Designing a minibinder against a thioredoxin domain-containing protein

The target is a thioredoxin domain-containing protein, or possibly one domain of it: MSLKPSVNKNDHIQGNANAELVIVEYGDYQCPYCGAAYPVLKELMDEFGNQVQFVFRNFPLSEMHQYARPAAIAAEAANLQGKFWEMHDAIYENQQYLNKDLLQEIAEKLNLNINQFKNDIESSELAEKVDSDFESGIISGVNGTPSFFVNGKKFNGGATDLLELVRENVIN

The starting design is an 84-residue minibinder: RELLDEVMDLLAELLKASEEDKEEFKEFAEEFGKRNNEKFKYFFENILEDGPNSQSYLVLAEIANEEQLQEIYNKLQEILERRQ

Folding the sequences together gives this model.
Amino acid sequence: MSLKPSVNKNDHIQGNANAELVIVEYGDYQCPYCGAAYPVLKELMDEFGNQVQFVFRNFPLSEMHQYARPAAIAAEAANLQGKFWEMHDAIYENQQYLNKDLLQEIAEKLNLNINQFKNDIESSELAEKVDSDFESGIISGVNGTPSFFVNGKKFNGGATDLLELVRENVIN
Amino acid sequence: RELLDEVMDLLAELLKASEEDKEEFKEFAEEFGKRNNEKFKYFFENILEDGPNSQSYLVLAEIANEEQLQEIYNKLQEILERRQ
């Protein structure tokens, strides 16, 4: 039930990278539960972002979610152009329409270099990053999405419970 | 899907079994992981420690093919049928 590996330089971090409270989410862009968690996590970061380090790791359940892995790879490709969180947010905000055309449309709206994006989504390196996140999730004890870790320990609750935990432990 | 559901049901039954039966499955899981992929060892350890949840079958579906599911099923059946 311990996070493996610990948060490192290859992770996507938002909020305050020096914060004592570190939250890691293992998520699937096509999972309805992750979609439902997203607005709660956005509220958490809007309210407490200066006091929280938030990390997202990919856990695509591709056998059941046709576009989860393509979406994960698209977010990694957007990261190479400095737009990981923008792509991440847009995917969840449009989750009900998720397909490969939507991922392309988001990349265009974010003003990504589209030729680079198209090449990057075929990259074995980005696919390996997504697979590495998935494997780390299994090793860390992830048994479904969303799964949260707080300061390296698996959190037994959902996003609403996590927001309450933060409210109780953070000085506004 | 049917075989996946049956494996998950048997894993839930295994949680109610004797410690000897659970240890036999742990030994299988370690050997199965070595022959296939280490992820299986961690997956089964997590199930035995925390129990399955409503999404555990999705994780199993992601990591196992039909032949692997059949082997897991056969082993669980072997262990659990003995206790009758």

All structures and binding outcomes here are computed predictions, not measurements.

In round 1, K39R is predicted to improve binding and enters the working design. On the binder's third helix, Lys39 lies against target Glu135 and Ile138 and forms a salt bridge with the glutamate. Arg39 does the same, while binder Glu62 adds a hydrogen bond to target Ser62. Arginine's broader charged group may pair better with the carboxylate, though the contacts do not settle this.

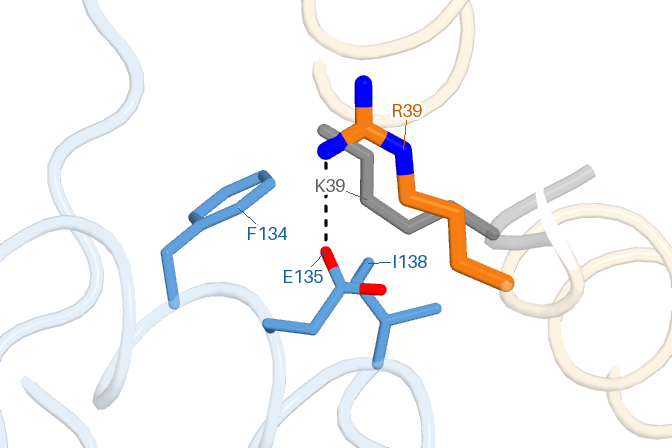
K39R, with the old side chain in gray, the new one in orange, and target Phe134, Glu135 and Ile138 in blue. The close-ups each come from a single predicted structure, whose polar contacts are dashed; the text follows the consensus of the predictions, so the two can differ.

Round 2 tries V59N, which is predicted to weaken binding greatly and is dropped. Val59, on the binder's fourth helix, sits against target Phe59 and Asn143. With asparagine there, the binder cannot be placed reliably, so its new contacts are unknown. A polar amide is probably a poor substitute for a hydrophobic group beside an aromatic ring.

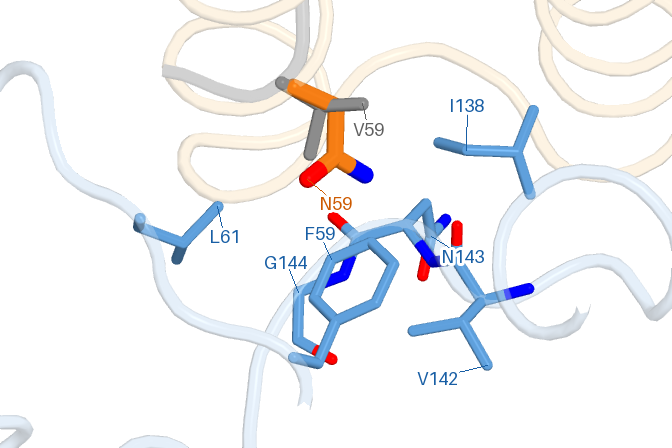
V59N laid onto the earlier design's pose, with target Phe59, Leu61, Ile138 and Asn143.

E45I, in round 3, leaves predicted binding about the same and is not kept. Glu45 on the binder's third helix only grazes target Met1. Isoleucine makes fuller contact, and binder Tyr42 also reaches the methionine, but this extra packing at the end of the target chain seems to count for little.

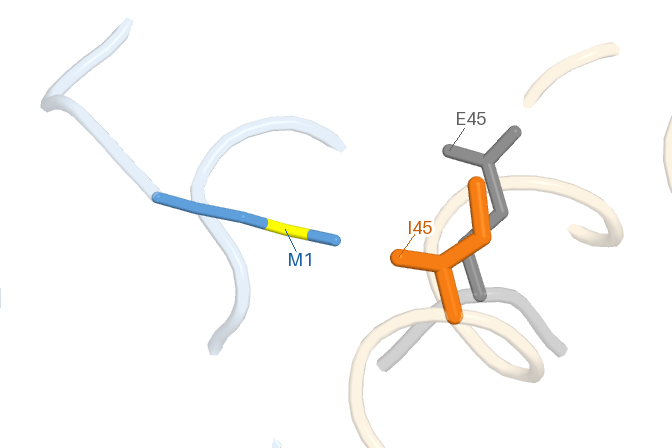
E45I beside target Met1.

Round 4 makes N46S, giving a better predicted binder that becomes the working design. Asn46 on the binder's third helix rests against target Gly141. Serine keeps that contact and also touches and hydrogen-bonds to target Asn143. Binder Phe43 now meets the same asparagine, and binder Tyr42 and Glu45 meet target Met1. A smaller side chain may let the helix settle closer to the target loop, outweighing the hydrogen bonds lost from binder Asn53, Gln55 and Glu62.

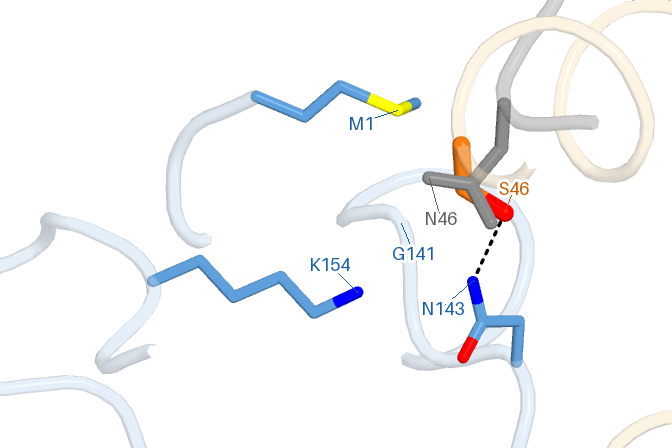
N46S with target Met1, Gly141, Asn143 and Lys154.

In round 5, E62Q makes no clear difference to predicted binding, so glutamate stays. From the binder's fourth helix, Glu62 contacts target Leu61, Ser62 and Phe134 and hydrogen-bonds to the backbone of target Ser62 and Glu63. Glutamine preserves all of this and adds a bond to the backbone of target Pro60, although binder Asp50 loses its bond to target Asn156. Shape and hydrogen bonding appear to matter more here than charge.

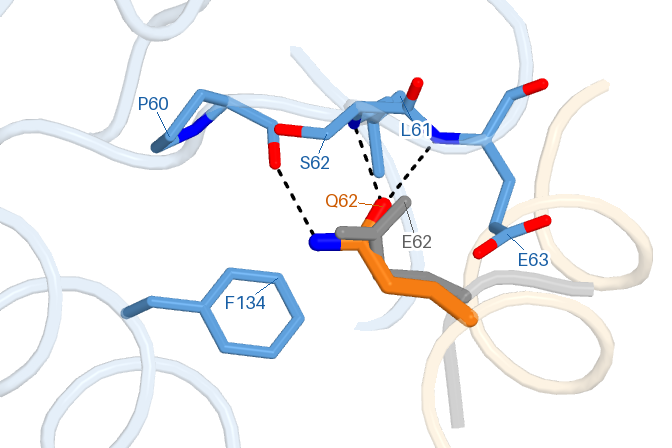
E62Q with target Pro60, Leu61, Ser62, Glu63 and Phe134.

S46D, in round 6, is predicted to impair binding severely and is discarded. Like serine, aspartate hydrogen-bonds to target Asn143, and it even forms a salt bridge with target Lys154. However, it gives up target Gly141, and binder Phe43 and Ile47 lose their packing with target Asn143. A carboxylate is costly to strip of water, and in this close fit the salt bridge may not repay that cost.

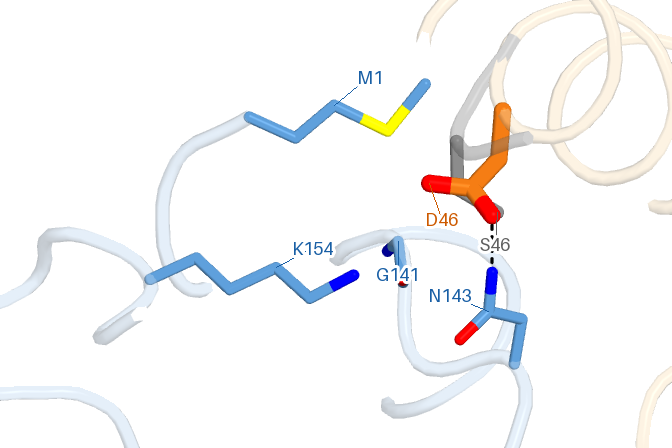
S46D with target Met1, Gly141, Asn143 and Lys154.

Round 7 tests S46M, a poorer predicted binder, and the working design retains serine. Methionine still touches target Gly141 and Asn143 but lacks serine's hydrogen bond to the latter. Binder Phe43 and Ile47 again come away from that asparagine, which suggests that the longer side chain holds its neighbors off the loop.

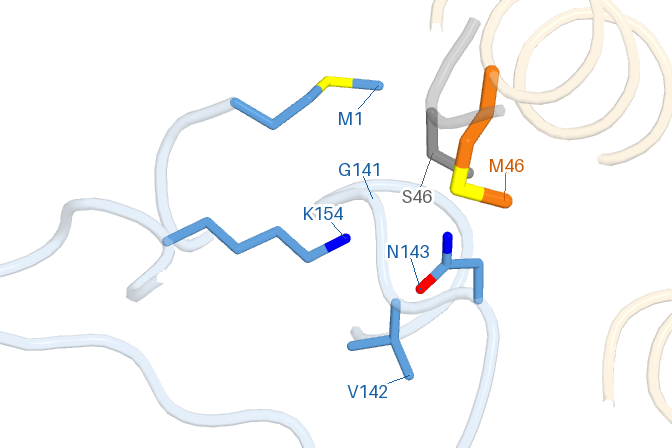
S46M with target Gly141, Val142, Asn143 and Lys154.

In round 8, Y42K is predicted to weaken binding sharply and is set aside. Tyr42 on the binder's third helix spans a hydrophobic patch formed by target Met1, Ile138 and Ile139. Lysine reaches only the isoleucines, and binder Glu45 and Glu49 also lose their contacts with target Met1. A thin, charged chain probably covers this patch less well than a broad ring.

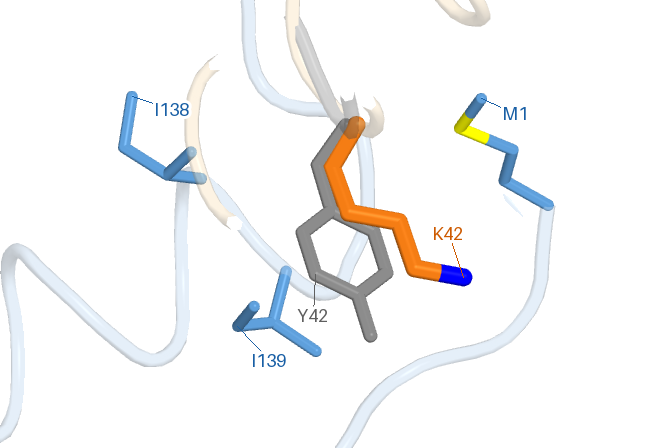
Y42K with target Met1, Ile138 and Ile139.

Round 9 brings N53Q, which is predicted to strengthen binding and is carried forward. Asn53, in the binder loop between the third and fourth helices, hydrogen-bonds to target Asn143. Glutamine instead lies against target Gly144 and bonds to the backbone of target Gly144 and Pro146, apparently thanks to its extra methylene. Binder Ser56 gains a bond to target Asn143, and binder Ser46 gains bonds to target Lys154 and the backbone of target Gly141.

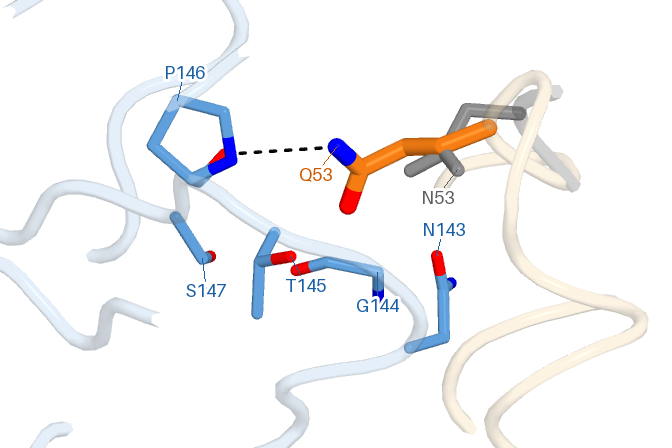
N53Q with target Asn143, Gly144, Thr145, Pro146 and Ser147.

I47S, in round 10, is predicted to impair binding and is not adopted. Ile47 on the binder's third helix presses against target Asn143. Serine replaces that packing with a hydrogen bond, but binder Ser46 loses its own bond to the same residue, and binder Glu45 and Glu49 lose contacts with target Met1. Nonpolar packing seems more useful here than another polar partner.

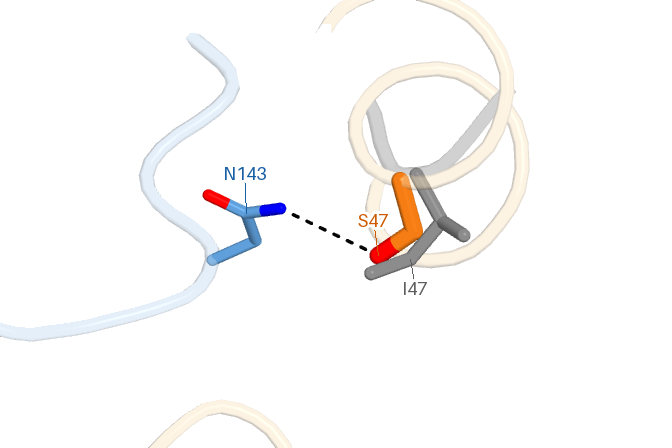
I47S beside target Asn143.

Round 11 tries I47R and yields a much poorer predicted binder, so isoleucine remains. Arginine hardly reaches target Asn143. Binder Gln53 shifts toward target Asn143 and Lys154 and loses its bond to the backbone of target Gly144. The long, charged side chain seems both to forfeit isoleucine's fit and to disturb the nearby binder loop.

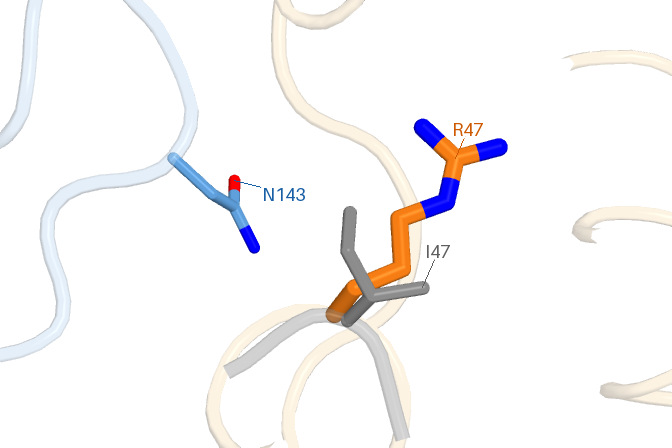
I47R beside target Asn143.

In round 12, A61V has little effect on predicted binding and is left out. Ala61 on the binder's fourth helix only brushes target Glu63 and Met64, and valine does no more. The position appears too peripheral for a little added bulk to matter.

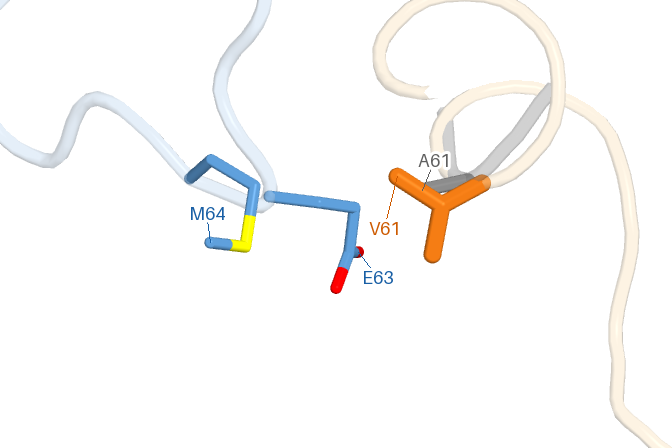
A61V with target Glu63 and Met64.

Round 13 makes I63V, which is predicted to weaken binding and is dropped. Ile63 on the binder's fourth helix leans on target Phe134. Valine, one carbon smaller, loses that contact and has only a glancing one with target Ile138. Both side chains are hydrophobic and branched, so reach is the likely difference.

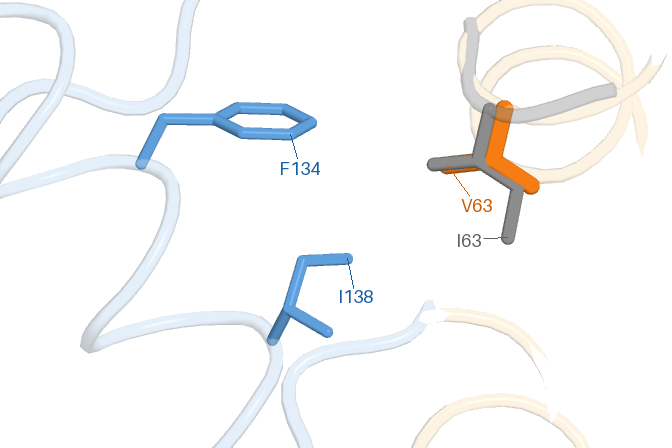
I63V with target Phe134 and Ile138.

Round 14 repeats E62Q, now on a binder carrying Gln53, and predicted binding is essentially unchanged. Glutamine reproduces glutamate's packing and its bonds to the backbone of target Ser62 and Glu63, with added packing against the latter. The negative charge again looks dispensable, and the working design keeps Glu62.

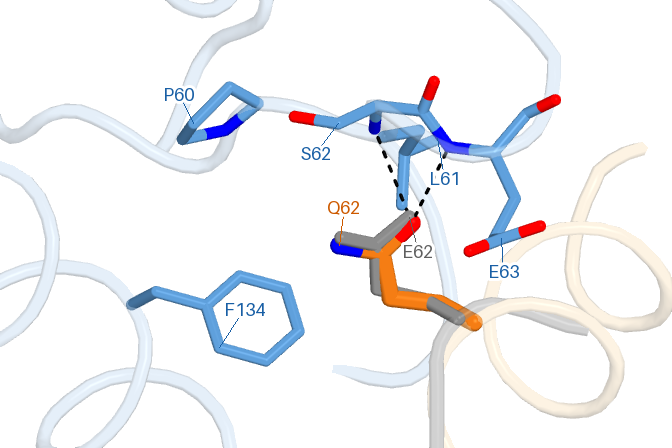
E62Q with target Pro60, Leu61, Ser62, Glu63 and Phe134.

R39V, in round 15, gives a poorer predicted binder, and arginine stays. Valine contacts target Glu135 and Ile138 but cannot form arginine's salt bridge, and binder Ser46 loses its bonds to target Gly141 and Lys154. Together with round 1, this suggests that the site favors a long, positively charged side chain, arginine in particular.

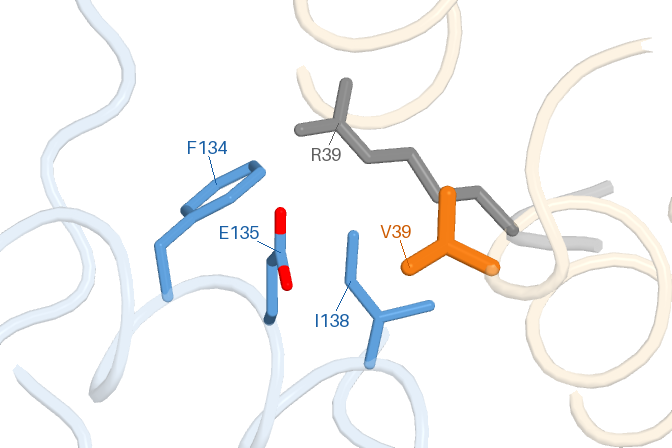
R39V with target Phe134, Glu135 and Ile138.

In round 16, Y42I is predicted to impair binding greatly and is discarded. Isoleucine retains tyrosine's contacts with target Met1 and Ile139 but misses target Ile138, and binder Glu45 and Glu49 again lose their hold on the methionine. With lysine also faring badly, the patch seems to need the breadth of a ring, and hydrophobicity alone does not appear sufficient.

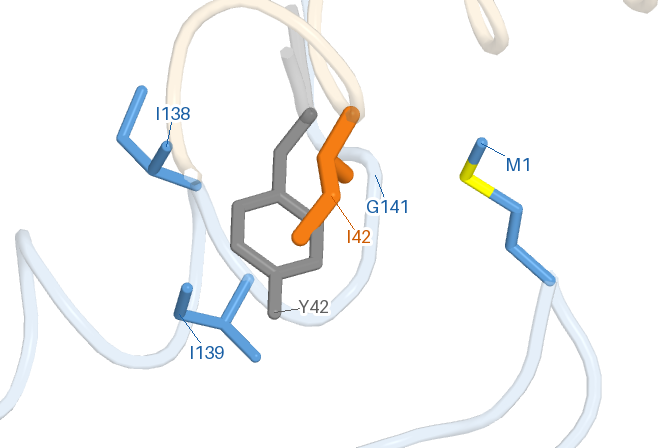
Y42I with target Met1, Ile138, Ile139 and Gly141.

Round 17 tests E62P, which is predicted to weaken binding and is not kept. Proline touches target Glu63 and Phe134 but lacks the bonds to the target backbone that glutamate and glutamine both make, along with their packing against target Leu61 and Ser62. Those losses probably explain the result, and proline may also strain the binder's fourth helix.

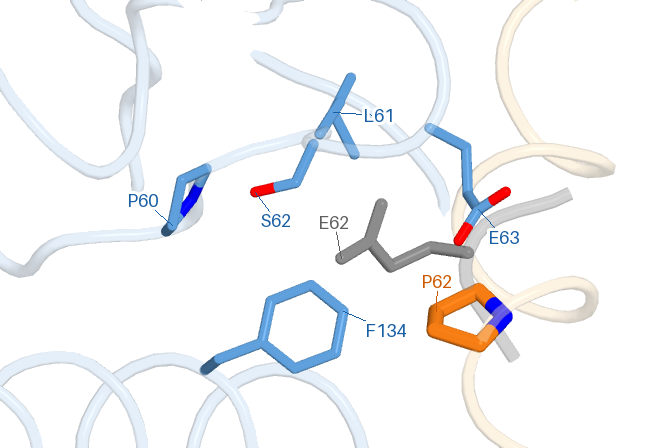
E62P with target Pro60, Leu61, Ser62, Glu63 and Phe134.

Q55T, in round 18, is predicted to improve binding and joins the working design. Gln55, at the start of the binder's fourth helix, rests against target Tyr33. Threonine keeps that contact and hydrogen-bonds to the backbone of target Thr145, as glutamine does in only some earlier designs. Binder Ser54 gains contact with target Tyr33 and binder Val59 with target Leu61, while binder Ser46 loses its bond to target Lys154. A shorter, less flexible side chain may hold the backbone bond at lower cost.

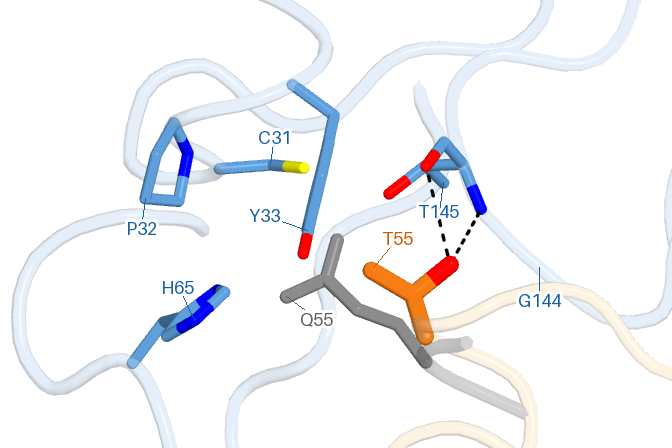
Q55T with target Cys31, Pro32, Tyr33, His65, Gly144 and Thr145.

The best design overall is K39R+N46S+N53Q+Q55T, a far better predicted binder than the starting design, with a confidently modelled interface. Its sequence is: RELLDEVMDLLAELLKASEEDKEEFKEFAEEFGKRNNERFKYFFESILEDGPQSTSYLVLAEIANEEQLQEIYNKLQEILERRQ

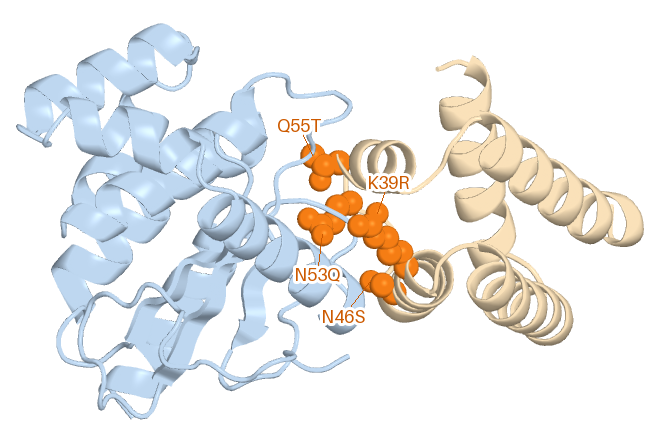
The whole final complex, with the target in pale blue, the binder in pale orange and the side chains that differ from the start as orange spheres.

Against this target, the predictions favor well-fitted neutral polar groups along the target loop from Gly141 to Pro146. That means a small serine at binder position 46, a glutamine long enough to reach the target backbone at 53, and threonine at 55, with binder Ile47 supplying nonpolar packing against target Asn143. On the hydrophobic surfaces, they favor the ring of binder Tyr42 across target Met1, Ile138 and Ile139, binder Val59 against target Phe59, and binder Ile63 against target Phe134. Arginine is preferred at binder position 39, opposite target Glu135, and either glutamate or glutamine at binder position 62 can bond to the backbone of target Ser62 and Glu63.

In the binder, the predictions argue against bulk or negative charge at 46, polar or charged replacements at 47, a polar amide at 59, losing the ring at 42, shortening 39 or 63 to valine, and proline at 62. Larger hydrophobic surfaces at 45 and 61 bring no clear predicted benefit, and a new salt bridge or hydrogen bond is not expected to help when it costs the packing around target Asn143.